The antibody covered a mixed surface where loops met the edge of a strand-rich fold, with greasy, aromatic and acidic side chains close together. The target was a bacterial glyoxalase-like domain protein, and the binder was an antibody Fv with one heavy and one light chain. All structures and effects reported here were computed, the effects reflecting how a structure prediction model rated each interface, and none was confirmed by experiment.

Target sequence: MQTHYLEIVTPDVDATCSALERIHGTTFSDPQMELGDARIAEMSDGGTIGVRAPMHSAEEAVARPYVLVEDIDAAVEAAREAGGEIALPPMEIPGRGKCAIYLLGGNQFGLWQTLP

Starting binder, heavy then light chain: VH: EVQLVESGAEVKKPGASVKVSCKASGYNFLNGKIHWVRQAPGQRLEWMGWIKPLNGETKYSQKFQDRVTITRDTSASTAYMELSSLRSEDTAIYYCARIVKVYMYLPGKYLLIDRGYWGQGTLVTVSS VL: QSALTQPASVSGSPGQSITISCTGTSSEIGDGNLLSWFQQHPGKAPKLMLYDVSKRASGVSSRFSGSKSGNTASLTISGLQAEDEADYYCSSEDGDGVKVFGGGTKLTVL

The predicted pose of the binder on its target:
Amino acid sequence: MQTHYLEIVTPDVDATCSALERIHGTTFSDPQMELGDARIAEMSDGGTIGVRAPMHSAEEAVARPYVLVEDIDAAVEAAREAGGEIALPPMEIPGRGKCAIYLLGGNQFGLWQTLP
Amino acid sequence: EVQLVESGAEVKKPGASVKVSCKASGYNFLNGKIHWVRQAPGQRLEWMGWIKPLNGETKYSQKFQDRVTITRDTSASTAYMELSSLRSEDTAIYYCARIVKVYMYLPGKYLLIDRGYWGQGTLVTVSS
Amino acid sequence: QSALTQPASVSGSPGQSITISCTGTSSEIGDGNLLSWFQQHPGKAPKLMLYDVSKRASGVSSRFSGSKSGNTASLTISGLQAEDEADYYCSSEDGDGVKVFGGGTKLTVL
């Protein structure tokens, strides 16, 4: 199991990035406009962590992992069979593959299928 | 399938209390807030409050905060709304609703997904 | 303010377009709040039609559209059909999930 993207939503973007830099010895980028001004860092296993502000005042802080899968349709059905609620069915991300989101145990989880 | 099934109609006298149940099925009860909304005959919808099933946190409307208590039982996947010191103007249909919002911001894509599922409503009649 | 203002009733003929307005304060309808529209047929629970001003809920016909300008939101129903006859409510939600509903608009299809 490999995390492709870890989306961290927090009102305290710069403070959170500074703390993670100290904890893990990493460096976060400047805000990336195409990611909603998320600041990103590469993980050693090839995944990316992104830290962004809420896009709306009602958006709660979350940490949402997007796990790599070979077949997102099969993974969504497996998530459903395991008791997950599908919040976003597989959706194309131009140039990046497909993603989906399911809810389980009070948390939010992502699935990501890269391009062939 | 997400379902919310509320308890049956109630007839109460002024000054009594009522406790309406809302049993959830078809999803993980810990995900999404449960809201309570009422509607008196011929009147607008009125929001009463919400509970987060995950931790029991509540928020109440200022109008109802002195008389309403919202609770849940996670082992029974059930939320409850109790309204005390009933008056005739509390005669209404009481709905529970499950509301889930998901915000996504990924390269080339952002969106809000909003899901709302409603119970059938519980008629509470307050009369002397 | 504890309520959003809607007209009490609107009417239209089959095939026409109609618009229902929803007016509030800047704190109710302005930036930072989520605006939704609900349809309610007699004896039924409300059904979410639009959220975040203009986004259609799952299964909602493209005949339903929404917009906002200043402190006024609008629900437009094009190609009016008999089954559209219902009560319509706007709703505003703040960052704490506190909701305010409009007084409702009765739509009559003549």
């Amino acid at each position: 199991m490999q995390t492709h993207y870890l989306e961290i939503v927090t009102p305290d973007v710069d403070a959170t990035c500074s703390a993670l830099e100290r904890i893990h010895g990493t460096t976060f980028s400047d805000p990336q406009m195409e990611l909603g001004d998320a600041r990103i860092a590469e993980m050693s296993d090839g995944g990316t962590i992104g830290v962004r502000a809420p896009m709306h005042s009602a958006e709660e802080a979350v940490a949402r992992p997007y796990v790599l899968v070979e077949d997102i349709d099969a993974a969504v059905e497996a998530a459903r069979e395991a008791g997950g609620e599908i919040a976003l069915p597989p959706m194309e991300i131009p140039g990046r593959g497909k993603c989906a989101i399911y809810l389980l145990g009070g948390n939010q989880f992502g699935l990501w299928q890269t391009l062939p | 399938e997400v379902q919310l099934v509320e308890s049956g109609a109630e007839v109460k006298k002024p000054g009594a209390s009522v406790k309406v149940s809302c049993k959830a099925s078809g999803y993980n009860f810990l995900n999404g807030k449960i809201h309570w909304v009422r509607q008196a005959p011929g009147q607008r919808l009125e929001w009463m409050g919400w509970i987060k099933p995950l931790n029991g946190e509540t928020k109440y409307s200022q109008k109802f905060q002195d008389r309403v208590t919202i609770t849940r039982d996670t082992s029974a996947s059930t939320a409850y709304m109790e309204l005390s010191s009933l008056r005739s103007e509390d005669t209404a249909i009481y709905y529970c609703a499950r509301i889930v919002k998901v915000y996504m911001y990924l390269p080339g894509k952002y969106l809000l997904i909003d899901r709302g599922y409603w119970g059938q409503g519980t008629l509470v009649t307050v009369s002397s | 303010q504890s309520a959003l203002t809607q007209p009490a009733s609107v009417s239209g003929s089959p095939g026409q377009s109609i618009t229902i307005s929803c007016t509030g304060t800047s704190s109710e309808i302005g930036d930072g709040n989520l605006l939704s529209w609900f349809q309610q047929h007699p004896g039924k629970a409300p059904k979410l039609m639009l959220y975040d001003v203009s986004k259609r809920a799952s299964g909602v016909s493209s005949r339903f559209s929404g917009s906002k300008s200043g402190n006024t939101a609008s629900l437009t129903i094009s190609g009016l059909q008999a089954e559209d006859e219902a009560d319509y409510y706007c709703s505003s939600e703040d960052g704490d999930g506190v909701k305010v509903f409009g007084g409702g608009t009765k739509l009559t299809v003549l």

Residues were numbered sequentially along each chain, not by an antibody scheme. In the starting model, heavy CDR-H3 supplied most of the contacts. Its Y103, M104 and Y105 met a largely nonpolar area including target M55, L88 and I101. Heavy K33 and K52 formed salt bridges with target E60, and heavy R98 with target E85. Heavy N31 reached the target's 103–107 stretch, while light G32 and L34 lay near target H56, S57 and A58. This starting binder was the first reference.

### Trial 1: heavy L54->F, light L34->H, light G95->L

Light L34 (CDR-L1) packed against target H56 and A58. Heavy L54 (CDR-H2) only grazed G106, and light G95 (CDR-L3) grazed S57 and A58. Predicted consequence of the three mutations: much weaker binding, so the reference stood. The model gave no dependable placement for the new side chains, and the damage could not be assigned to any one of them.

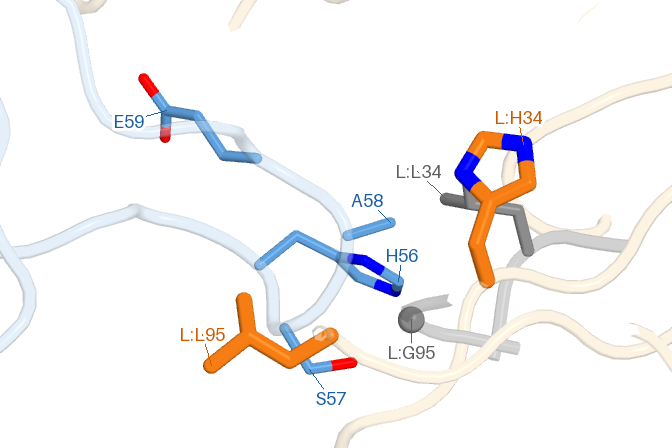
Light L34->H and G95->L near target H56, S57, A58 and E59, with old side chains in gray, new ones in orange and target residues in blue. Throughout, dashed lines are the polar contacts of just the one model drawn; only those that persist from model to model count as bonds in the text.

### Trial 2: heavy N31->G

Heavy N31 (CDR-H1) packed on target L103 and G106, and its side chain hydrogen-bonded to the backbone of L104, G106 and N107. N31->G vs. the reference: predicted weaker, and not carried forward. G31 kept only a slight touch on G106, and the K52 salt bridge with E60 was also lost. Glycine has no side chain to replace the amide's hydrogen bonds, which probably explains much of the loss.

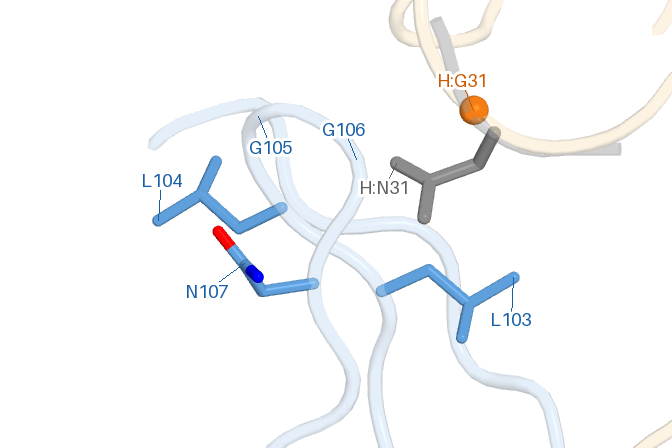
Heavy N31->G beside target L103, L104, G105, G106 and N107.

### Trial 3: heavy Y103->K

Heavy Y103 (CDR-H3) packed on target M55, H56, A58 and E59, while its backbone hydrogen-bonded to R64. With K103 in place, the mutant was predicted to underperform the reference by a wide margin, and the reference was kept. No reliable pose emerged for the lysine. A likely reason is that a flexible, charged chain could not replace the aromatic ring's packing.

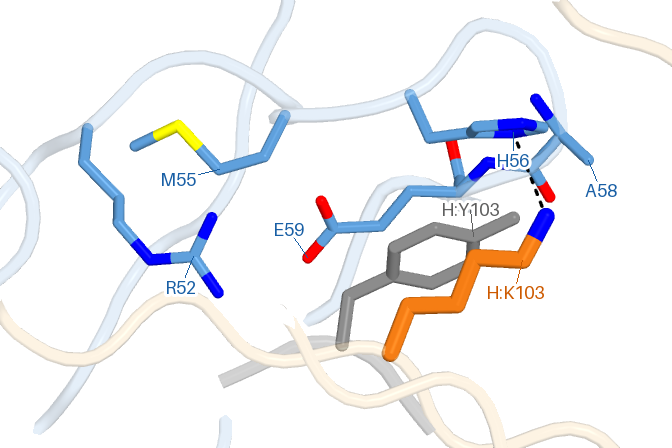
Heavy Y103->K near target R52, M55, H56, A58 and E59.

### Trial 4: heavy L54->A

Heavy L54 (CDR-H2) sat at the margin, lightly touching target G106. L54->A in the binder: by prediction, likely a poorer binder than the reference, which remained in use. A54 still made light contact, now with G105 and G106, so the contacts did not explain the drop.

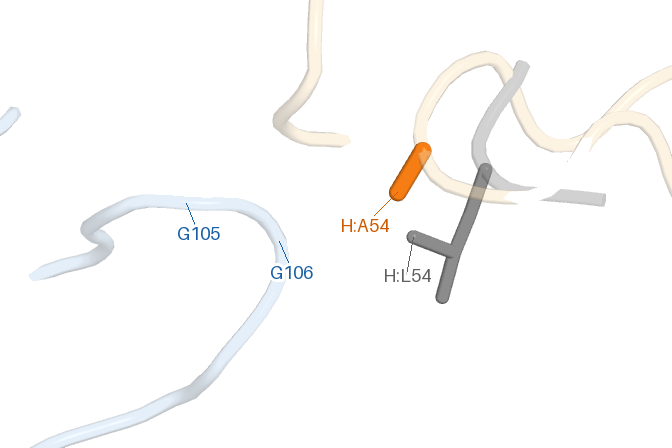
Heavy L54->A beside target G105 and G106.

### Trial 5: heavy Y103->N

This mutation returned to heavy Y103, with its packing on target M55, H56, A58 and E59 and its backbone bond to R64. The mutant was predicted to bind less avidly than the reference and was set aside. N103 kept the backbone bond but packed only on E59. New backbone hydrogen bonds appeared from heavy K101 to Q108 and from light N33 to S57, without offsetting the loss. Asparagine was probably too small to cover the area under the tyrosine ring.

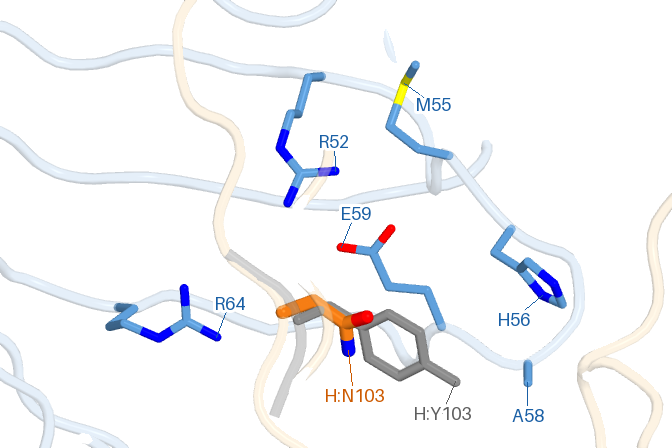
Heavy Y103->N near target R52, M55, H56, A58, E59 and R64.

### Trial 6: heavy M104->P

Heavy M104 (CDR-H3) packed on target L88, C99 and I101. In short, the M104->P mutant was predicted to bind the target far worse, and the reference did not change. The proline could not be placed with confidence. Its rigid ring restricts the backbone, which may have disturbed the loop.

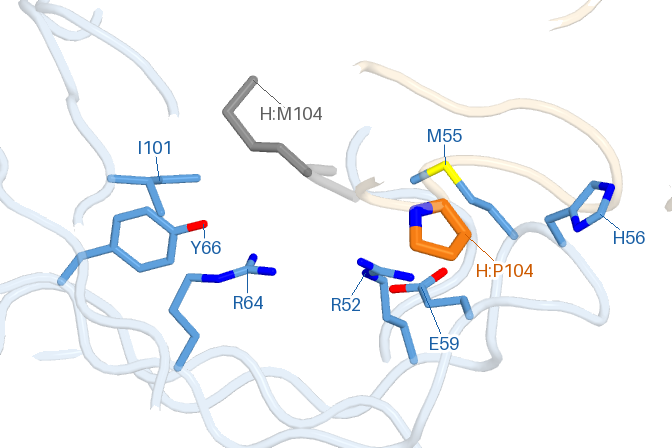
Heavy M104->P, laid onto the earlier design's pose, near target R52, M55, H56, E59, R64, Y66 and I101.

### Trial 7: heavy K33->N, heavy Y103->K, light G32->Y

Heavy K33 (CDR-H1) formed a salt bridge with target E60, heavy Y103 packed across M55, H56, A58 and E59, and the backbone of light G32 (CDR-L1) hydrogen-bonded to S57. Predicted consequence of the combination: severely weakened binding, leaving the reference in place. None of the three new residues had a trustworthy pose. Y103->K alone had already given a large predicted loss, so the effects of the other two mutations remained unknown.

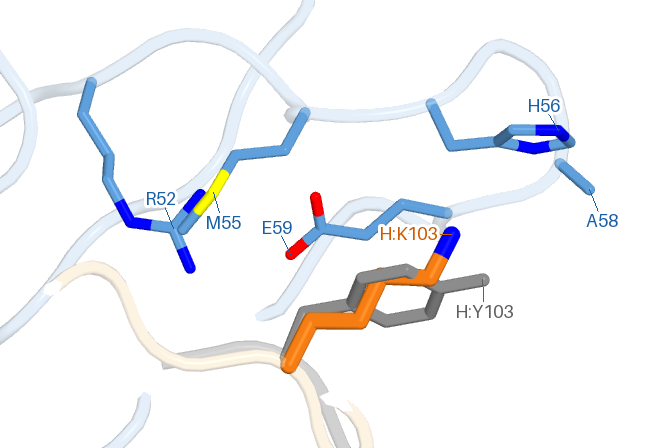
Heavy Y103->K from the triple mutant, near target R52, M55, H56, A58 and E59.

### Trial 8: heavy L111->M

Heavy L111 (CDR-H3) made slight contact with target M91. L111->M vs. the reference: predicted equivalent, and the reference was retained. M111 packed more fully on M91. Both side chains are nonpolar and similar in size, which may be why the exchange mattered little.

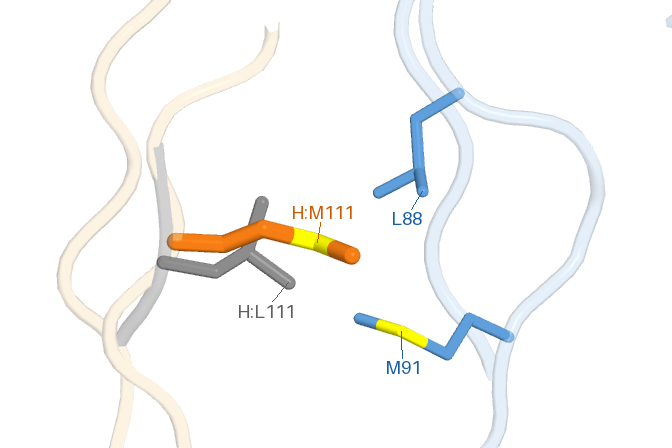
Heavy L111->M near target L88 and M91.

### Trial 9: heavy L111->Y

The same heavy L111, lightly touching target M91, was replaced by an aromatic residue. With Y111 in place, the mutant was predicted to underperform the reference and was not adopted. Y111 did pack on M91, but heavy L30 lost its packing on G105 and heavy N31 its bond to the backbone of N107. The bulkier ring may have shifted the binder slightly.

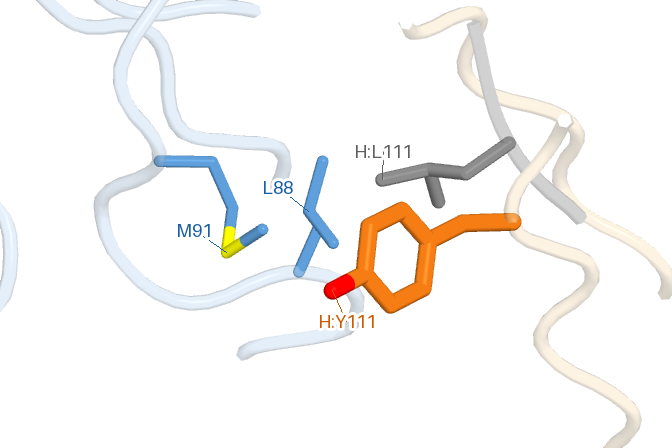
Heavy L111->Y near target L88 and M91.

### Trial 10: heavy N28->L

Heavy N28 (CDR-H1) lay lightly against target L104, G105 and G106. N28->L in the binder: by prediction, likely a poorer binder than the reference, which stayed unchanged. L28 held no lasting contact with the target. A nonpolar side chain cannot hydrogen-bond to the exposed backbone there, a plausible reason for the loss.

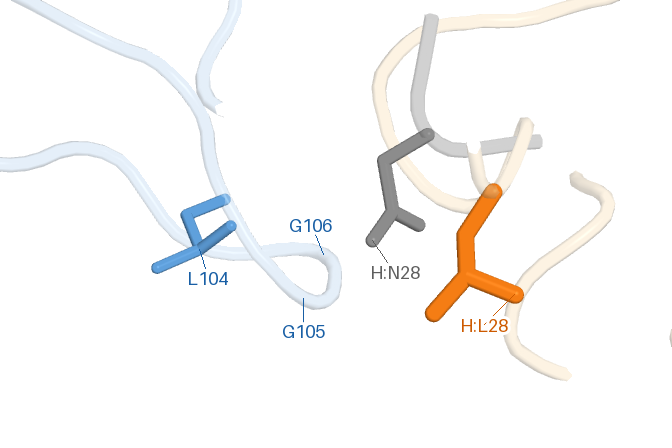
Heavy N28->L beside target L104, G105 and G106.

### Trial 11: heavy L106->H

Heavy L106 (CDR-H3) only brushed target E34. The mutant was predicted to bind about as well as the reference, which was kept. H106 packed on M91 and its side chain hydrogen-bonded to the backbone of E92. Heavy V100 also gained packing on L103. Why these added contacts brought no predicted gain was not evident.

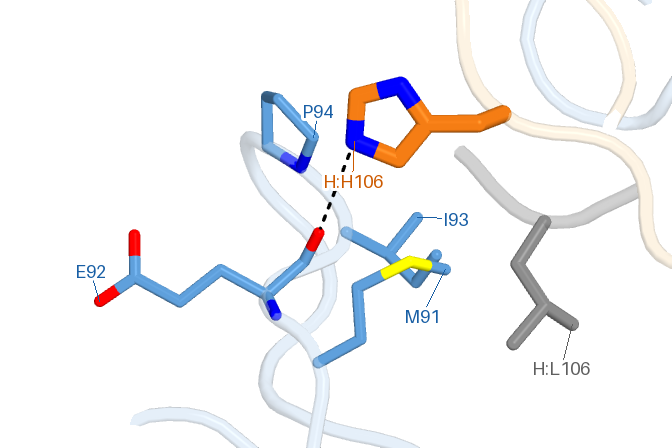
Heavy L106->H, with the old binder laid onto the new pose, near target M91, E92, I93 and P94.

### Trial 12: heavy N28->S

Heavy N28, still in light contact with target L104, G105 and G106, was replaced by a smaller polar residue. In short, the N28->S mutant was predicted to bind the target better, and it became the new reference. S28 packed on L103, its side chain hydrogen-bonded to the backbone of G105, and its own backbone bonded to E85. A small polar side chain probably suited this tight, backbone-rich site.

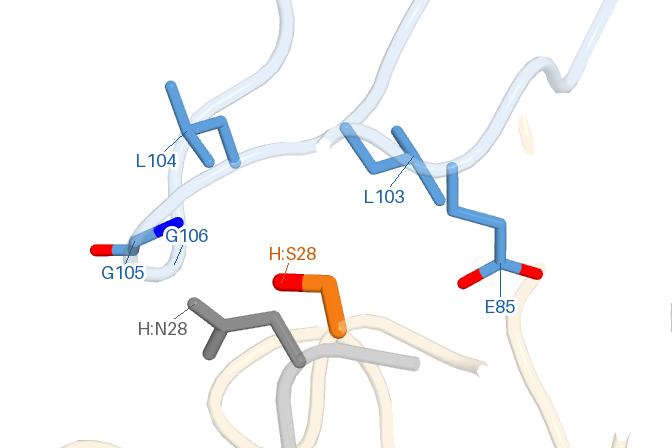
Heavy N28->S near target E85, L103, L104, G105 and G106.

### Trial 13: heavy L54->N

In the new reference, heavy L54 grazed target G105 and G106. Predicted consequence of L54->N: binding preserved, with no change of reference. N54 still touched G106 lightly, and heavy L111 gained packing on L88. With so little contact at position 54, a polar replacement may simply have cost little.

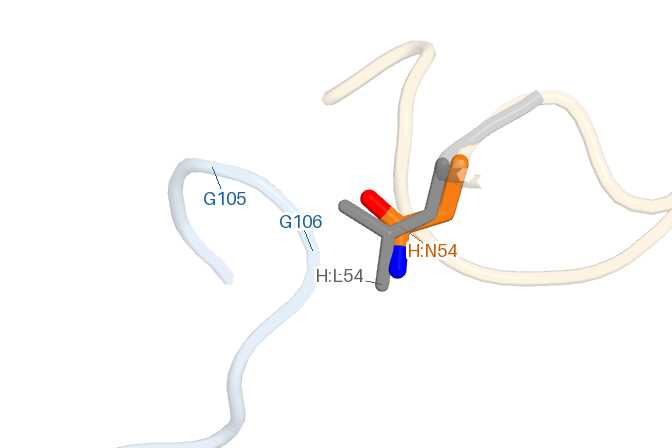
Heavy L54->N beside target G105 and G106.

### Trial 14: heavy R98->E, heavy M104->R, light D94->N

Heavy R98 (CDR-H3) formed a salt bridge with target E85, heavy M104 packed on L88 and I101, and light D94 (CDR-L3) slightly touched A58. The triple mutant vs. the reference: predicted far weaker, and discarded. No new side chain was placed reliably. E98 would set like charges near E85, and R104 would bring charge to a nonpolar area, but their shares could not be separated.

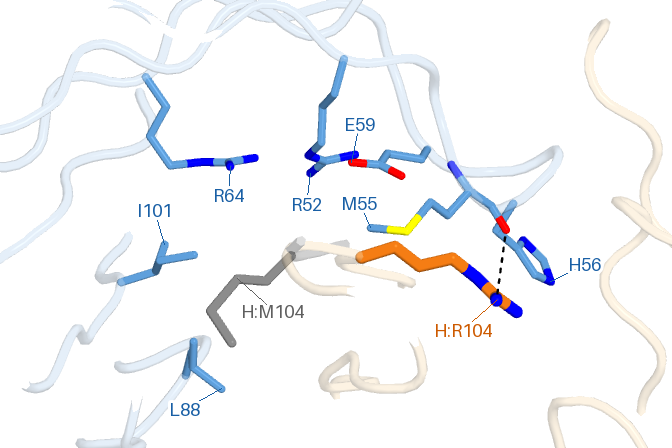
Heavy M104->R near target R52, M55, H56, E59, R64, L88 and I101.

### Trial 15: light G32->H

The backbone of light G32 (CDR-L1) hydrogen-bonded to target S57. With H32 in place, the mutant was predicted to match the reference, which was not replaced. H32 had no stable contact with the target, so the lost bond may have contributed little.

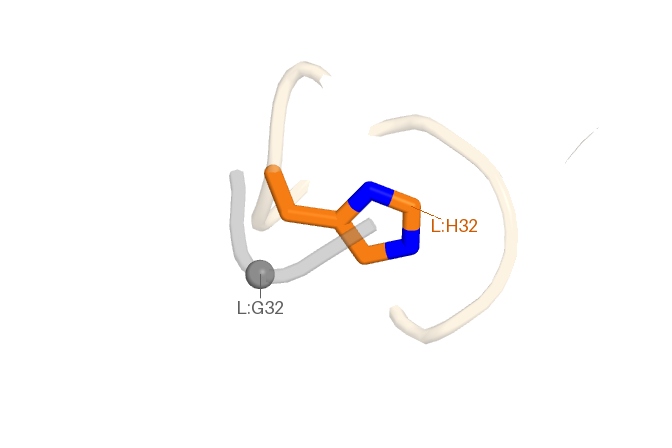
Light G32->H, with the old binder laid onto the new pose and no target residue close enough to be drawn.

### Trial 16: heavy L54->T, heavy Y103->F, light D31->E

Heavy L54 grazed target G105 and G106. Heavy Y103 packed on H56 and E59, with its backbone bonded to R64, and the backbone of light D31 (CDR-L1) bonded to H56. The triple mutant in the binder: by prediction, likely a better binder than the reference, whose place it took. F103 kept the R64 bond and packed on H56, A58 and E59, whereas T54 and light E31 made only slight contacts. Retaining an aromatic ring at 103 may have helped, but the gain belonged to the set.

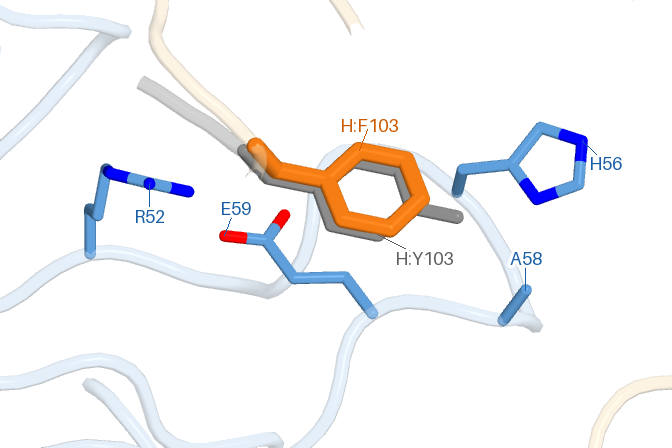
Heavy Y103->F near target R52, H56, A58 and E59.

### Trial 17: heavy M104->A

In this reference, heavy M104 packed on target L88 and M91. The M104->A mutant was predicted to bind more avidly than the reference and replaced it. A104 made only light contacts, among them E7, Y66 and I101. Around it, the backbone of heavy Y105 bonded to E7, and heavy L106 packed on Y66 and I93. The smaller side chain may have let its neighbors settle closer.

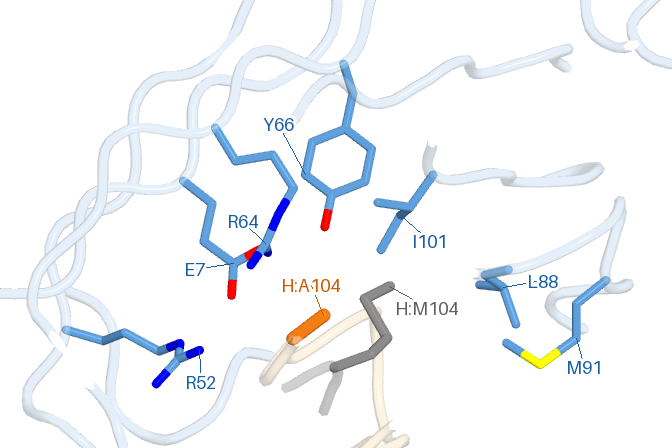
Heavy M104->A near target E7, R52, R64, Y66, L88, M91 and I101.

### Final design

The last mutant was the overall best, predicted to be far better than the starting binder. It carried heavy S28, T54, F103 and A104, and light E31.

Final binder, heavy then light chain: VH: EVQLVESGAEVKKPGASVKVSCKASGYSFLNGKIHWVRQAPGQRLEWMGWIKPTNGETKYSQKFQDRVTITRDTSASTAYMELSSLRSEDTAIYYCARIVKVFAYLPGKYLLIDRGYWGQGTLVTVSS VL: QSALTQPASVSGSPGQSITISCTGTSSEIGEGNLLSWFQQHPGKAPKLMLYDVSKRASGVSSRFSGSKSGNTASLTISGLQAEDEADYYCSSEDGDGVKVFGGGTKLTVL

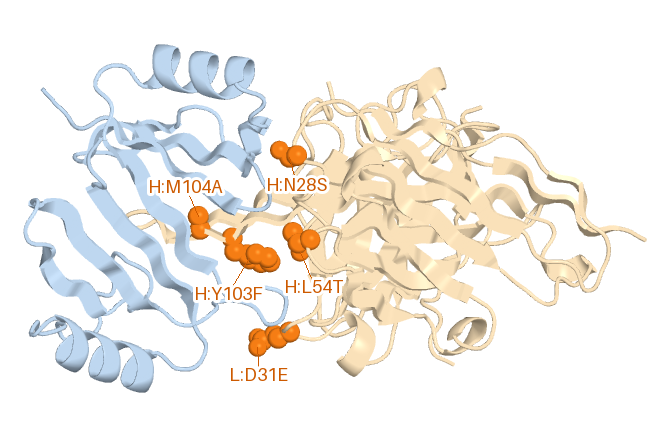
The whole final complex, with the target in pale blue, the binder in pale orange and side chains that differ from the start as orange spheres.

### What this target wants from a binder

The predictions favored a heavy-chain interface centered on CDR-H3. At 103 they favored an aromatic ring over target H56, A58 and E59: asparagine and lysine each lost ground alone, while phenylalanine was tested only within a favorable set. At 104 they favored small alanine over methionine and disfavored proline; arginine failed only in combination. In the final model, heavy Y105, L106 and P107 filled the nonpolar and aromatic surface around L35, M55, Y66, I93 and W112.

CDR-H1 was favored with small, polar serine at 28, not leucine, and with asparagine at 31, whose side chain bonded to the target's backbone. At heavy 111, leucine and methionine were equivalent and tyrosine was worse. Heavy 54 was less clear: alanine was unfavorable, asparagine neutral, and threonine favorable only alongside other mutations.

Basic residues at heavy 33, 52 and 98 faced acidic E60 and E85. Keeping them was chemically sensible, though none was tested alone. Light G32 tolerated histidine, and light L34 remained untested by itself.